# A helical minibinder against a phasin domain-containing protein

The starting design is an 85-residue minibinder whose two helices and connecting loop lie along a largely helical target, a phasin domain-containing protein from Cyanophyceae. Helix 1 follows the target's N-terminal portion, while helix 2 reaches from its middle to its C-terminal end.

Target sequence: MPKKSKDIKHQIEKTLHTVADVAQEQYQKNIKKAHKTVDKQVDVVRDRLEEFDSWAVESVNEALENVEKNLEKQVSKTVSRIQKAAQKVAKSALDKLK

Starting design: SEERKAELEARIIELQEQALALLEEMKAINDQDVIVEDPSLSAFGPVAVNVSRLIDSINAFVRTADRIESNLDRIADLLDELDAA

The predicted pose of the binder on its target:
């Protein structure tokens, strides 16, 4: 029955939109978590400044920022791949289920 | 045949359910607390532990995302088979 085939196409499309939207939401949450974690470690380092040389504190803070940037790039790239894969499936579903 | 089409449709639905389950796993990874406060550690001990935990959390997130991508690629393959059936 044509209604059943159209329902499957609609279900696939809805699922792919949900996957793309949730992945983007979780990416934003992951980035906020990474920023919060790094900021908290910067605070720990700063609170211990009197125990360490200022150059040592600055060096650790720079390393933390670099870790944060590298992790952000890795996550962003991976989420972008999910969104591209979802677009491929959506296009394939539209062309093949008509 | 109608039997083959029904089988492929069931596989596609299963993969969709798996993708949604992987999204829930991704949410769970993000909900985990990575910061450990241990006053017995030296000034930089907690920093090293918490950065390592953050890296582990992000690696788990990336692995889950890779599985979702693979799952979507498998769905595309099954759609090709469904069209051929």
């Amino acid at each position: 029955m044509p209604k059943k085939s159209k329902d499957i196409k609609h279900q696939i499309e809805k699922t792919l939109h949900t996957v793309a939207d949730v992945a983007q939401e979780q990416y934003q949450k992951n980035i906020k978590k990474a920023h919060k974690t790094v900021d908290k470690q910067v605070d720990v380092v700063r609170d211990r400044l009197e125990e360490f040389d200022s150059w040592a504190v600055e060096s650790v803070n720079e390393a933390l920022e670099n870790v944060e940037k590298n992790l952000e790039k890795q996550v962003s790239k991976t989420v972008s791949r999910i969104q591209k894969a979802a677009q491929k499936v959506a296009k394939s579903a539209l062309d093949k289920l008509k | 045949s109608e039997e083959r089409k029904a089988e492929l449709e069931a596989r596609i639905i299963e993969l969709q359910e798996q993708a949604l389950a992987l999204l829930e796993e991704m949410k769970a990874i993000n909900d985990q607390d990575v910061i450990v406060e241990d006053p017995s550690l030296s000034a930089f001990g907690p920093v090293a532990v918490n950065v390592s935990r953050l890296i582990d959390s992000i690696n788990a997130f990336v692995r889950t995302a890779d599985r979702i991508e693979s799952n979507l690629d498998r769905i595309a393959d099954l759609l090709d088979e469904l069209d051929a059936a």

All structures and binding changes here are computed predictions, not measurements. Substitutions are always in the binder, and each variant is built on and compared with the baseline, the best design so far.

## The helical faces and connecting loop

Binder Ile12 rests against target Ile12, and binder Asn50 against target Gln41. Do I12S and N50L sacrifice binding strength?

Result: Yes, predicted strength is sacrificed, and the binder has no reliable placement. Serine may give up a hydrophobic contact, while leucine cannot hydrogen-bond to the glutamine.

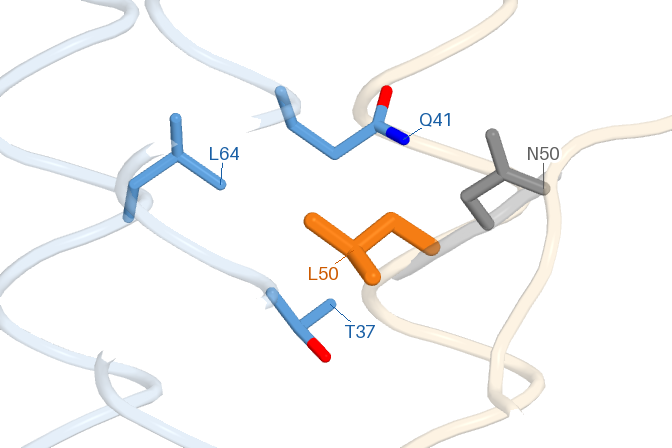
N50L beside target Thr37, Gln41 and Leu64, with the old side chain gray, the new one orange and target residues blue. Each close-up shows one of several predicted models, with close polar atoms joined by dashes; some don't hold up in repeat predictions, and the text doesn't count them.

Tighter or looser binding after M26Y, E69N and D83P? The original residues touch target Gln26, form a salt bridge with Arg81 and touch Lys96, respectively.

Result: Looser, as modelled, with an uncertain pose. Asparagine removes a charge partner for the arginine, and proline may fray the helix end.

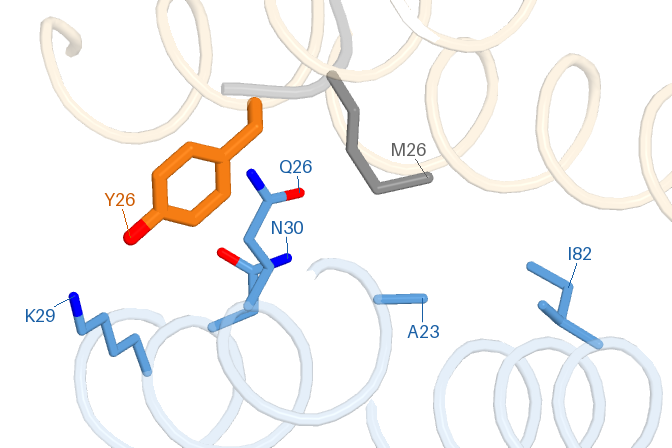
M26Y near target Ala23, Gln26 and Asn30.

Binder Ile13 grazes target Gln11, Leu54 meets target Ala34, Thr37 and Leu71, and Ala65 meets target Thr78 and Ile82. Evaluate I13H, L54F and A65Y: better binder, worse binder, or equivalent?

Result: A worse predicted binder. No dependable complex emerges, perhaps because aromatic rings crowd sites that held smaller side chains.

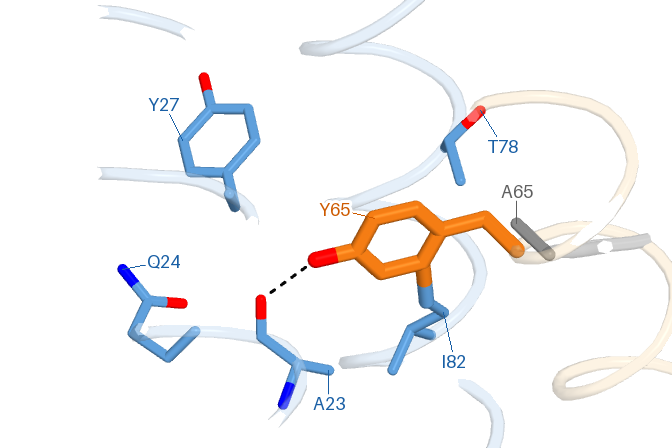
A65Y among target Tyr27, Thr78 and Ile82.

Binder Leu41 brushes target Arg48, Phe61 sits among target Gln26, Asn30, Val75 and Val79, and Ile75 touches target Val89. With L41Y, F61H and I75Y, would you call the binder stronger or weaker?

Result: Weaker, in the prediction, and its position is unresolved. Polar histidine may be a poor replacement for phenylalanine against two valines.

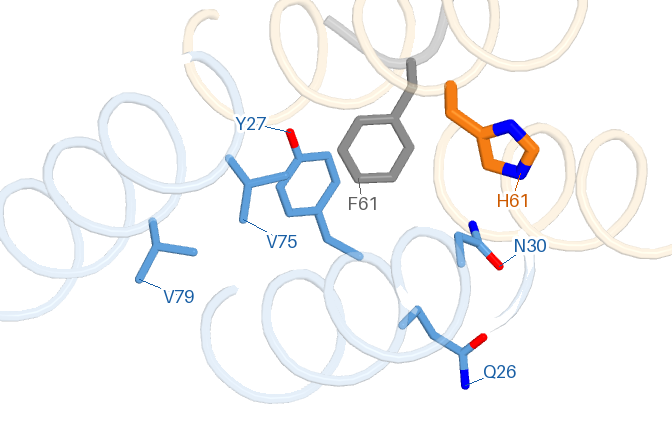
F61H among target Gln26, Asn30, Val75 and Val79.

Do I12Y, F44R and I58K cost binding strength? Binder Ile12 contacts target Ile12, Phe44 covers target Val45 and Phe52, and Ile58 meets target Leu71.

Result: Yes, computed strength falls, leaving no trustworthy pose. Placing two positive charges against hydrophobic partners is a plausible cause.

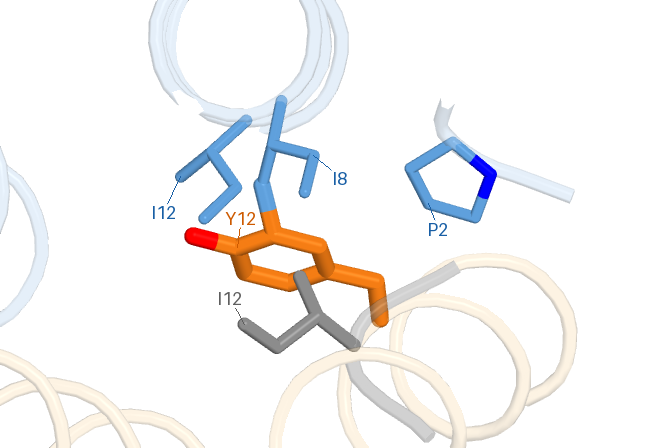
I12Y near target Pro2, Ile8 and Ile12.

Binder Ile29 hydrogen-bonds through its backbone to target Lys33, Asn50 touches target Gln41, and Ala65 faces target Thr78 and Ile82. Tighter or looser after I29Y, N50H and A65F?

Result: Looser binding is predicted, with no settled arrangement. This second ring at binder position 65 suggests limited room, though the accompanying substitutions could be responsible.

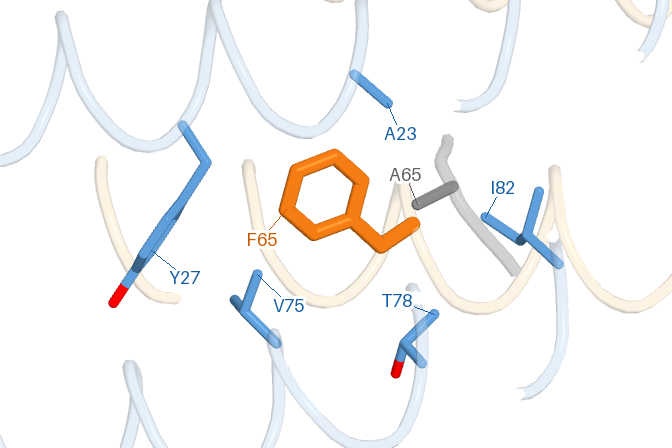
A65F among target Tyr27, Thr78 and Ile82.

Binder Lys27 leans on target Gln26, Ile35 on target Thr37 and Lys40, and Ile68 on target Ile82. Evaluate K27T, I35E and I68W: better, worse, or equivalent?

Result: Worse, by prediction, and the new contacts are uncertain. Tryptophan may be too bulky, and glutamate may forfeit the loop's hydrophobic packing.

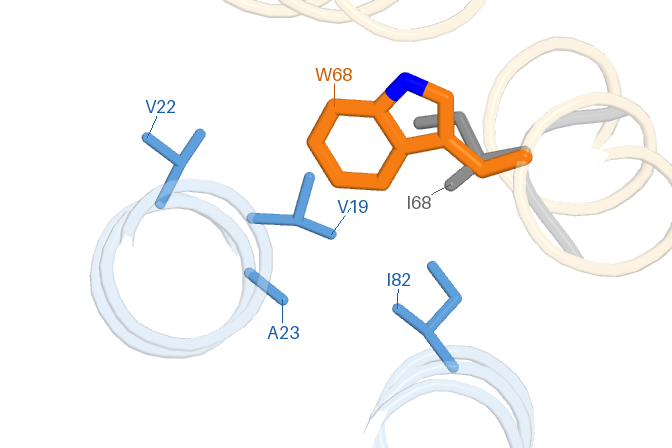
I68W near target Val19, Val22, Ala23 and Ile82.

## The ends of helix 2 and the flank of helix 1

Binder Ala43 lies against target Arg48 and Phe52. Binder Asp80 and Asp83 both touch target Lys96, the former with a salt bridge. Would A43D, D80E and D83A make a stronger or weaker binder?

Result: Much stronger, as predicted, and this becomes the baseline. Binder Asp43 makes a backbone hydrogen bond to target Arg48, Glu80 reaches target Ala93, and Ala83 retains the lysine contact. Nearby, binder Asp77 gains a salt bridge with target Lys88, and Leu79 gains target Leu94. Glutamate and alanine favor helices more than aspartate does, so they may steady the binder's end, although no substitution is tested alone.

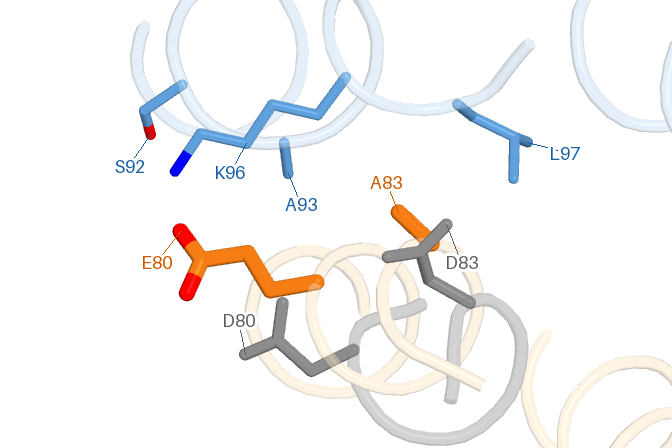
D80E and D83A beside target Ala93, Lys96 and Leu97.

Binder Leu23 nestles against target Thr18, Val19 and Val22, and Ile58 against target Leu71. Do L23Q and I58Y sacrifice binding strength?

Result: Yes, predicted strength drops sharply, and the binder cannot be placed reliably. Glutamine probably suits the valine patch poorly, while tyrosine may overfill its site.

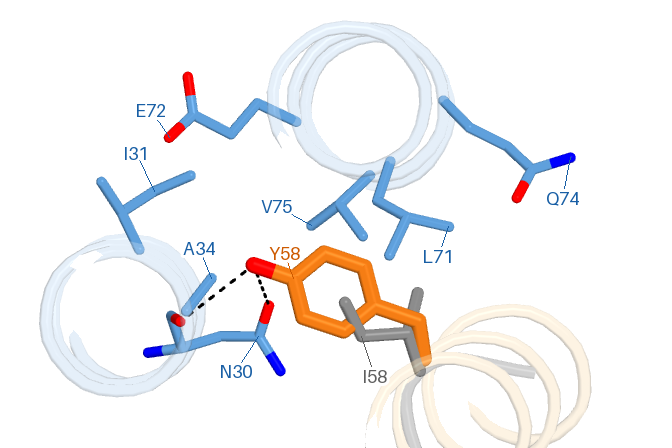
I58Y near target Leu71, Gln74 and Val75.

Tighter or looser after L23K and D66A? Binder Leu23 covers that same patch, and Asp66 forms a salt bridge with target Arg81.

Result: Far looser, as computed, without a credible pose. Lysine brings charge to a nonpolar surface and alanine removes an ion pair, either of which could hurt.

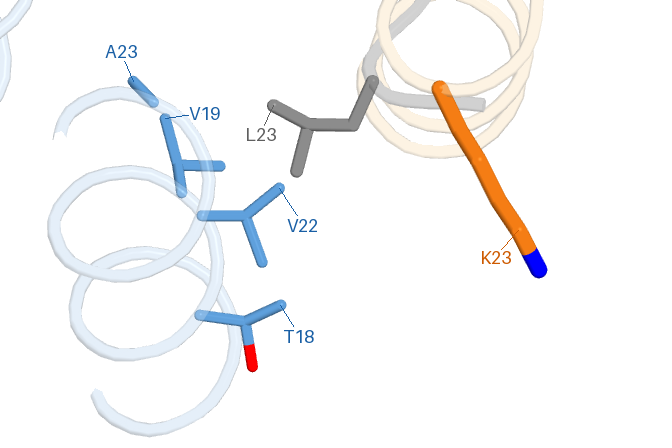
L23K overlaid on the baseline pose, beside target Thr18, Val19 and Val22.

Binder Glu9 touches target Lys4 and Ile8, Val51 skims target Gln41 and Leu64, and Asp66 pairs with target Arg81. Evaluate E9Y, V51L and D66E: better, worse, or equivalent?

Result: A much worse predicted binder, with unresolved geometry. Losing an acid near the lysine might matter, but no contacts establish the cause.

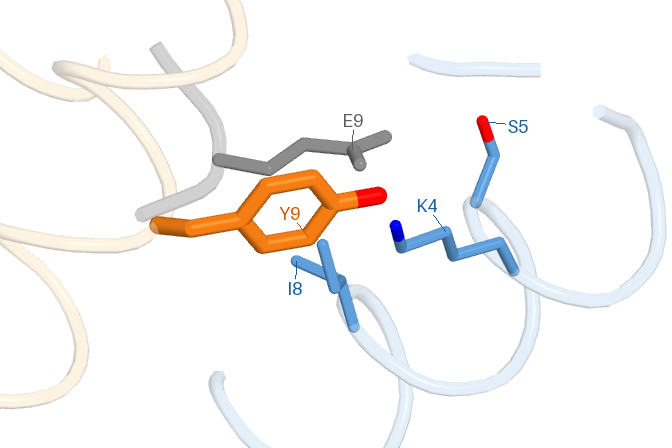
E9Y overlaid on the baseline pose, beside target Lys4, Ser5 and Ile8.

Binder Asp43 bonds through its backbone to target Arg48, and Pro46 lightly contacts target Gln41. With D43A and P46Q, would you expect a stronger or weaker binder?

Result: Much stronger in the model, and both substitutions enter the baseline. The restored Ala43 fits against target Arg48, Glu51 and Phe52, with a backbone hydrogen bond to Glu51. Binder Gln46 remains peripheral, while Val47 and Val51 gain target Gln41 and Val67, respectively. Removing a negative charge near target Glu51 may help, as may freeing the helix of proline.

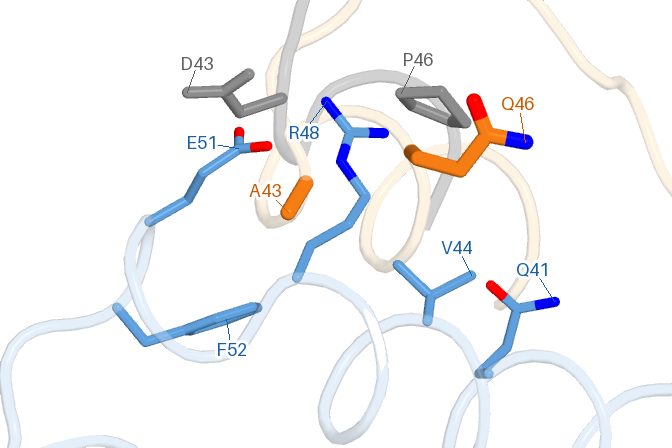
D43A and P46Q near target Gln41, Arg48, Glu51 and Phe52.

Binder Ile29 has its backbone bond to target Lys33, Val62 touches target Gln74, and Ala83 touches target Lys96. Do I29Y, V62N and A83W give up binding strength?

Result: Yes, a great deal of predicted strength is lost. The backbone bond survives, Asn62 hydrogen-bonds to target Gln74 and Thr78, and Trp83 meets target Leu97. However, binder Leu79 loses target Ala93 and Leu94, and Glu80 loses the baseline's salt bridge to target Lys96. Tryptophan may be displacing this end of the helix.

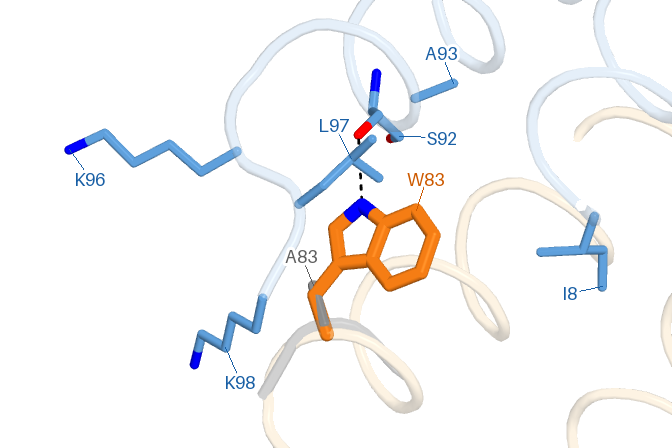
A83W beside target Ala93, Lys96 and Leu97.

Binder Ala43 contacts target Arg48, Glu51 and Phe52, Ala76 contacts target Lys88 and Val89, and Glu80 pairs with target Lys96. Tighter or looser after A43D, A76S and E80R?

Result: Far looser, by prediction. Asp43 keeps only target Arg48, and Ser76 only target Val89. Arg80 hydrogen-bonds to target Ser92 but lies near target Lys88 and Lys96, probably turning attraction into repulsion. The earlier gain that included A43D may have come despite that substitution.

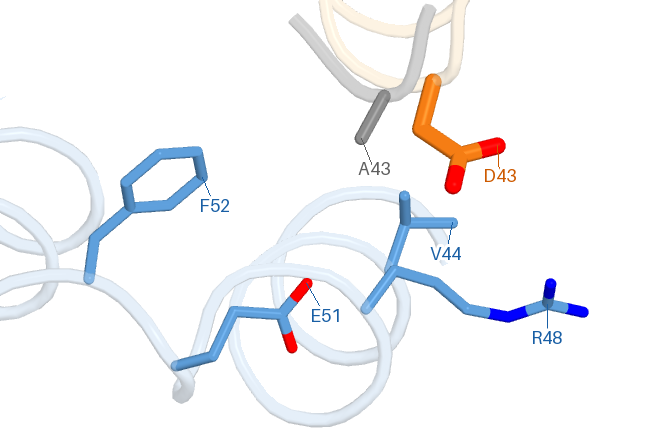
A43D near target Arg48, Glu51 and Phe52.

## The central packing surface and its edges

Binder Leu23 covers target Thr18, Val19 and Val22, Phe61 spans target Gln26, Asn30, Val75 and Val79, and Glu80 pairs with target Lys96. Evaluate L23V, F61L and E80D: better, worse, or equivalent?

Result: A far worse binder, as modelled. Val23 loses target Thr18, Leu61 touches target Tyr27 and Asn30 but neither valine, and Asp80 scarcely reaches the lysine. Each replacement keeps similar chemistry but appears too short.

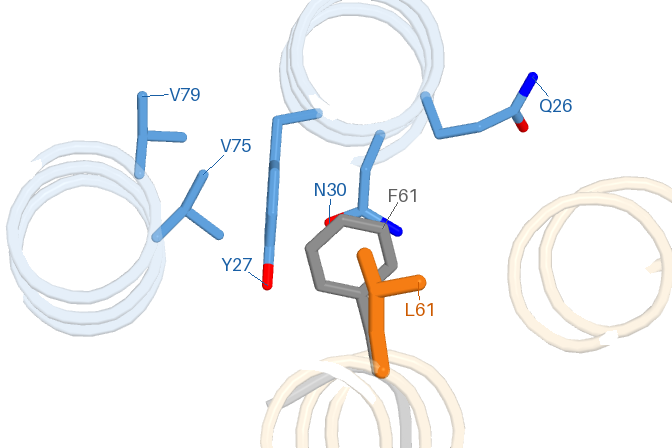
F61L among target Tyr27, Asn30, Val75 and Val79.

Binder Met26 touches target Gln26, Val47 touches target Gln41 and Val44, and Glu69 forms a salt bridge with target Arg81. Would M26F, V47L and E69H give a stronger or weaker binder?

Result: Much weaker, in the prediction. Phe26 adds target Ala23, Leu47 trades target Val44 for Leu64, and His69 touches the arginine without a salt bridge. Binder Phe44 and Val51 also lose target Phe52 and Val67. The missing ion pair and disturbed packing may both contribute.

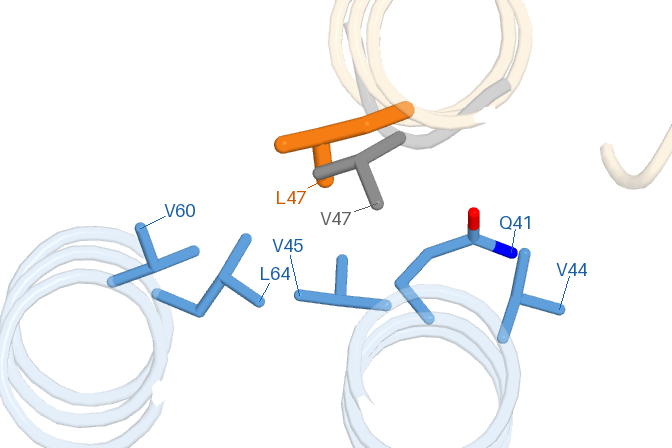
V47L near target Gln41, Val44 and Leu64.

Binder Ile13 only grazes target Ile8 and Gln11, as Asp73 does target Ala85 and Lys88. Do I13E and D73G sacrifice binding strength?

Result: Yes, computed strength falls steeply, and no reliable pose remains. Such light contacts do not explain this, though glycine might destabilize the helix here.

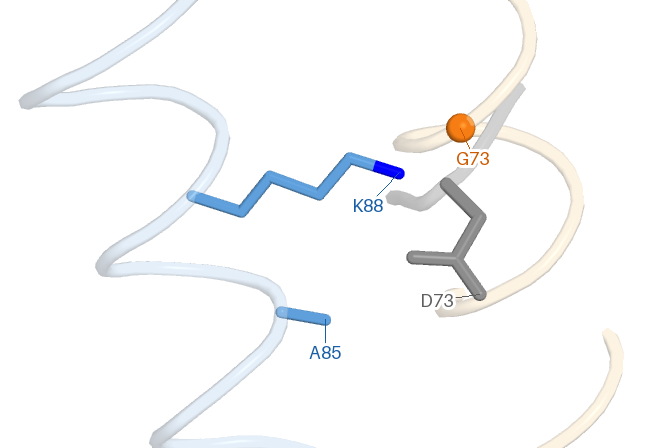
D73G overlaid on the baseline pose, beside target Ala85 and Lys88.

Binder Ala19 brushes target Val19, Ile58 rests on target Leu71 and Val75, and Ala65 on target Thr78. Tighter or looser after A19N, I58T and A65G?

Result: Tighter binding is predicted, and all three are kept. Asn19 stays marginal, Thr58 retains target Leu71, and Gly65 only skims target Thr78 and Ile82. Binder Ser57 gains a hydrogen bond to target Lys33, and Leu72 gains target Val89, while some contacts elsewhere disappear. Smaller residues at 58 and 65 may let the helices settle together, consistent with the setbacks involving larger ones.

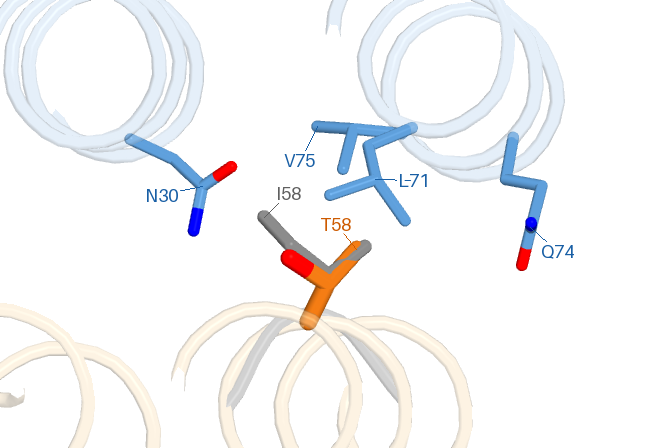
I58T near target Leu71, Gln74 and Val75.

## The whole interface

The best design carries A19N, P46Q, I58T, A65G, D80E and D83A. Its interface is confidently modelled, and it is predicted to bind far better than the start.

Final design: SEERKAELEARIIELQEQNLALLEEMKAINDQDVIVEDPSLSAFGQVAVNVSRLIDSTNAFVRTGDRIESNLDRIADLLEELAAA

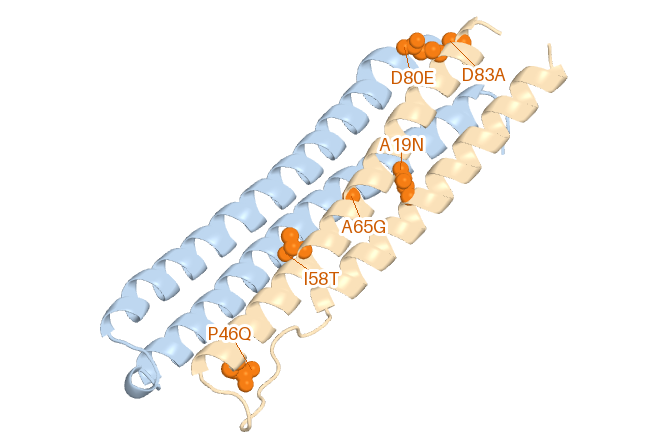
The final complex, with the target pale blue, the binder pale orange and side chains that differ from the start as orange spheres.

What does this target want from a binder? Because substitutions come in groups, individual preferences are inferences. The predictions favor a long hydrophobic face, with binder Leu23 on target Val19 and Val22, Phe61 reaching target Val75 and Val79, and support from binder Phe44, Val47, Leu54, Ile68, Ile75 and Leu79. They also favor acids facing the target's basic residues: binder Asp66 and Glu69 at target Arg81, and binder Glu80 at target Lys96.

Small, uncharged residues fare best at binder positions 43, 58, 65 and 83. The predictions discourage aromatic bulk at 58, 65 and 83, polar or shorter replacements at 23 and 61, and positive charge at 80.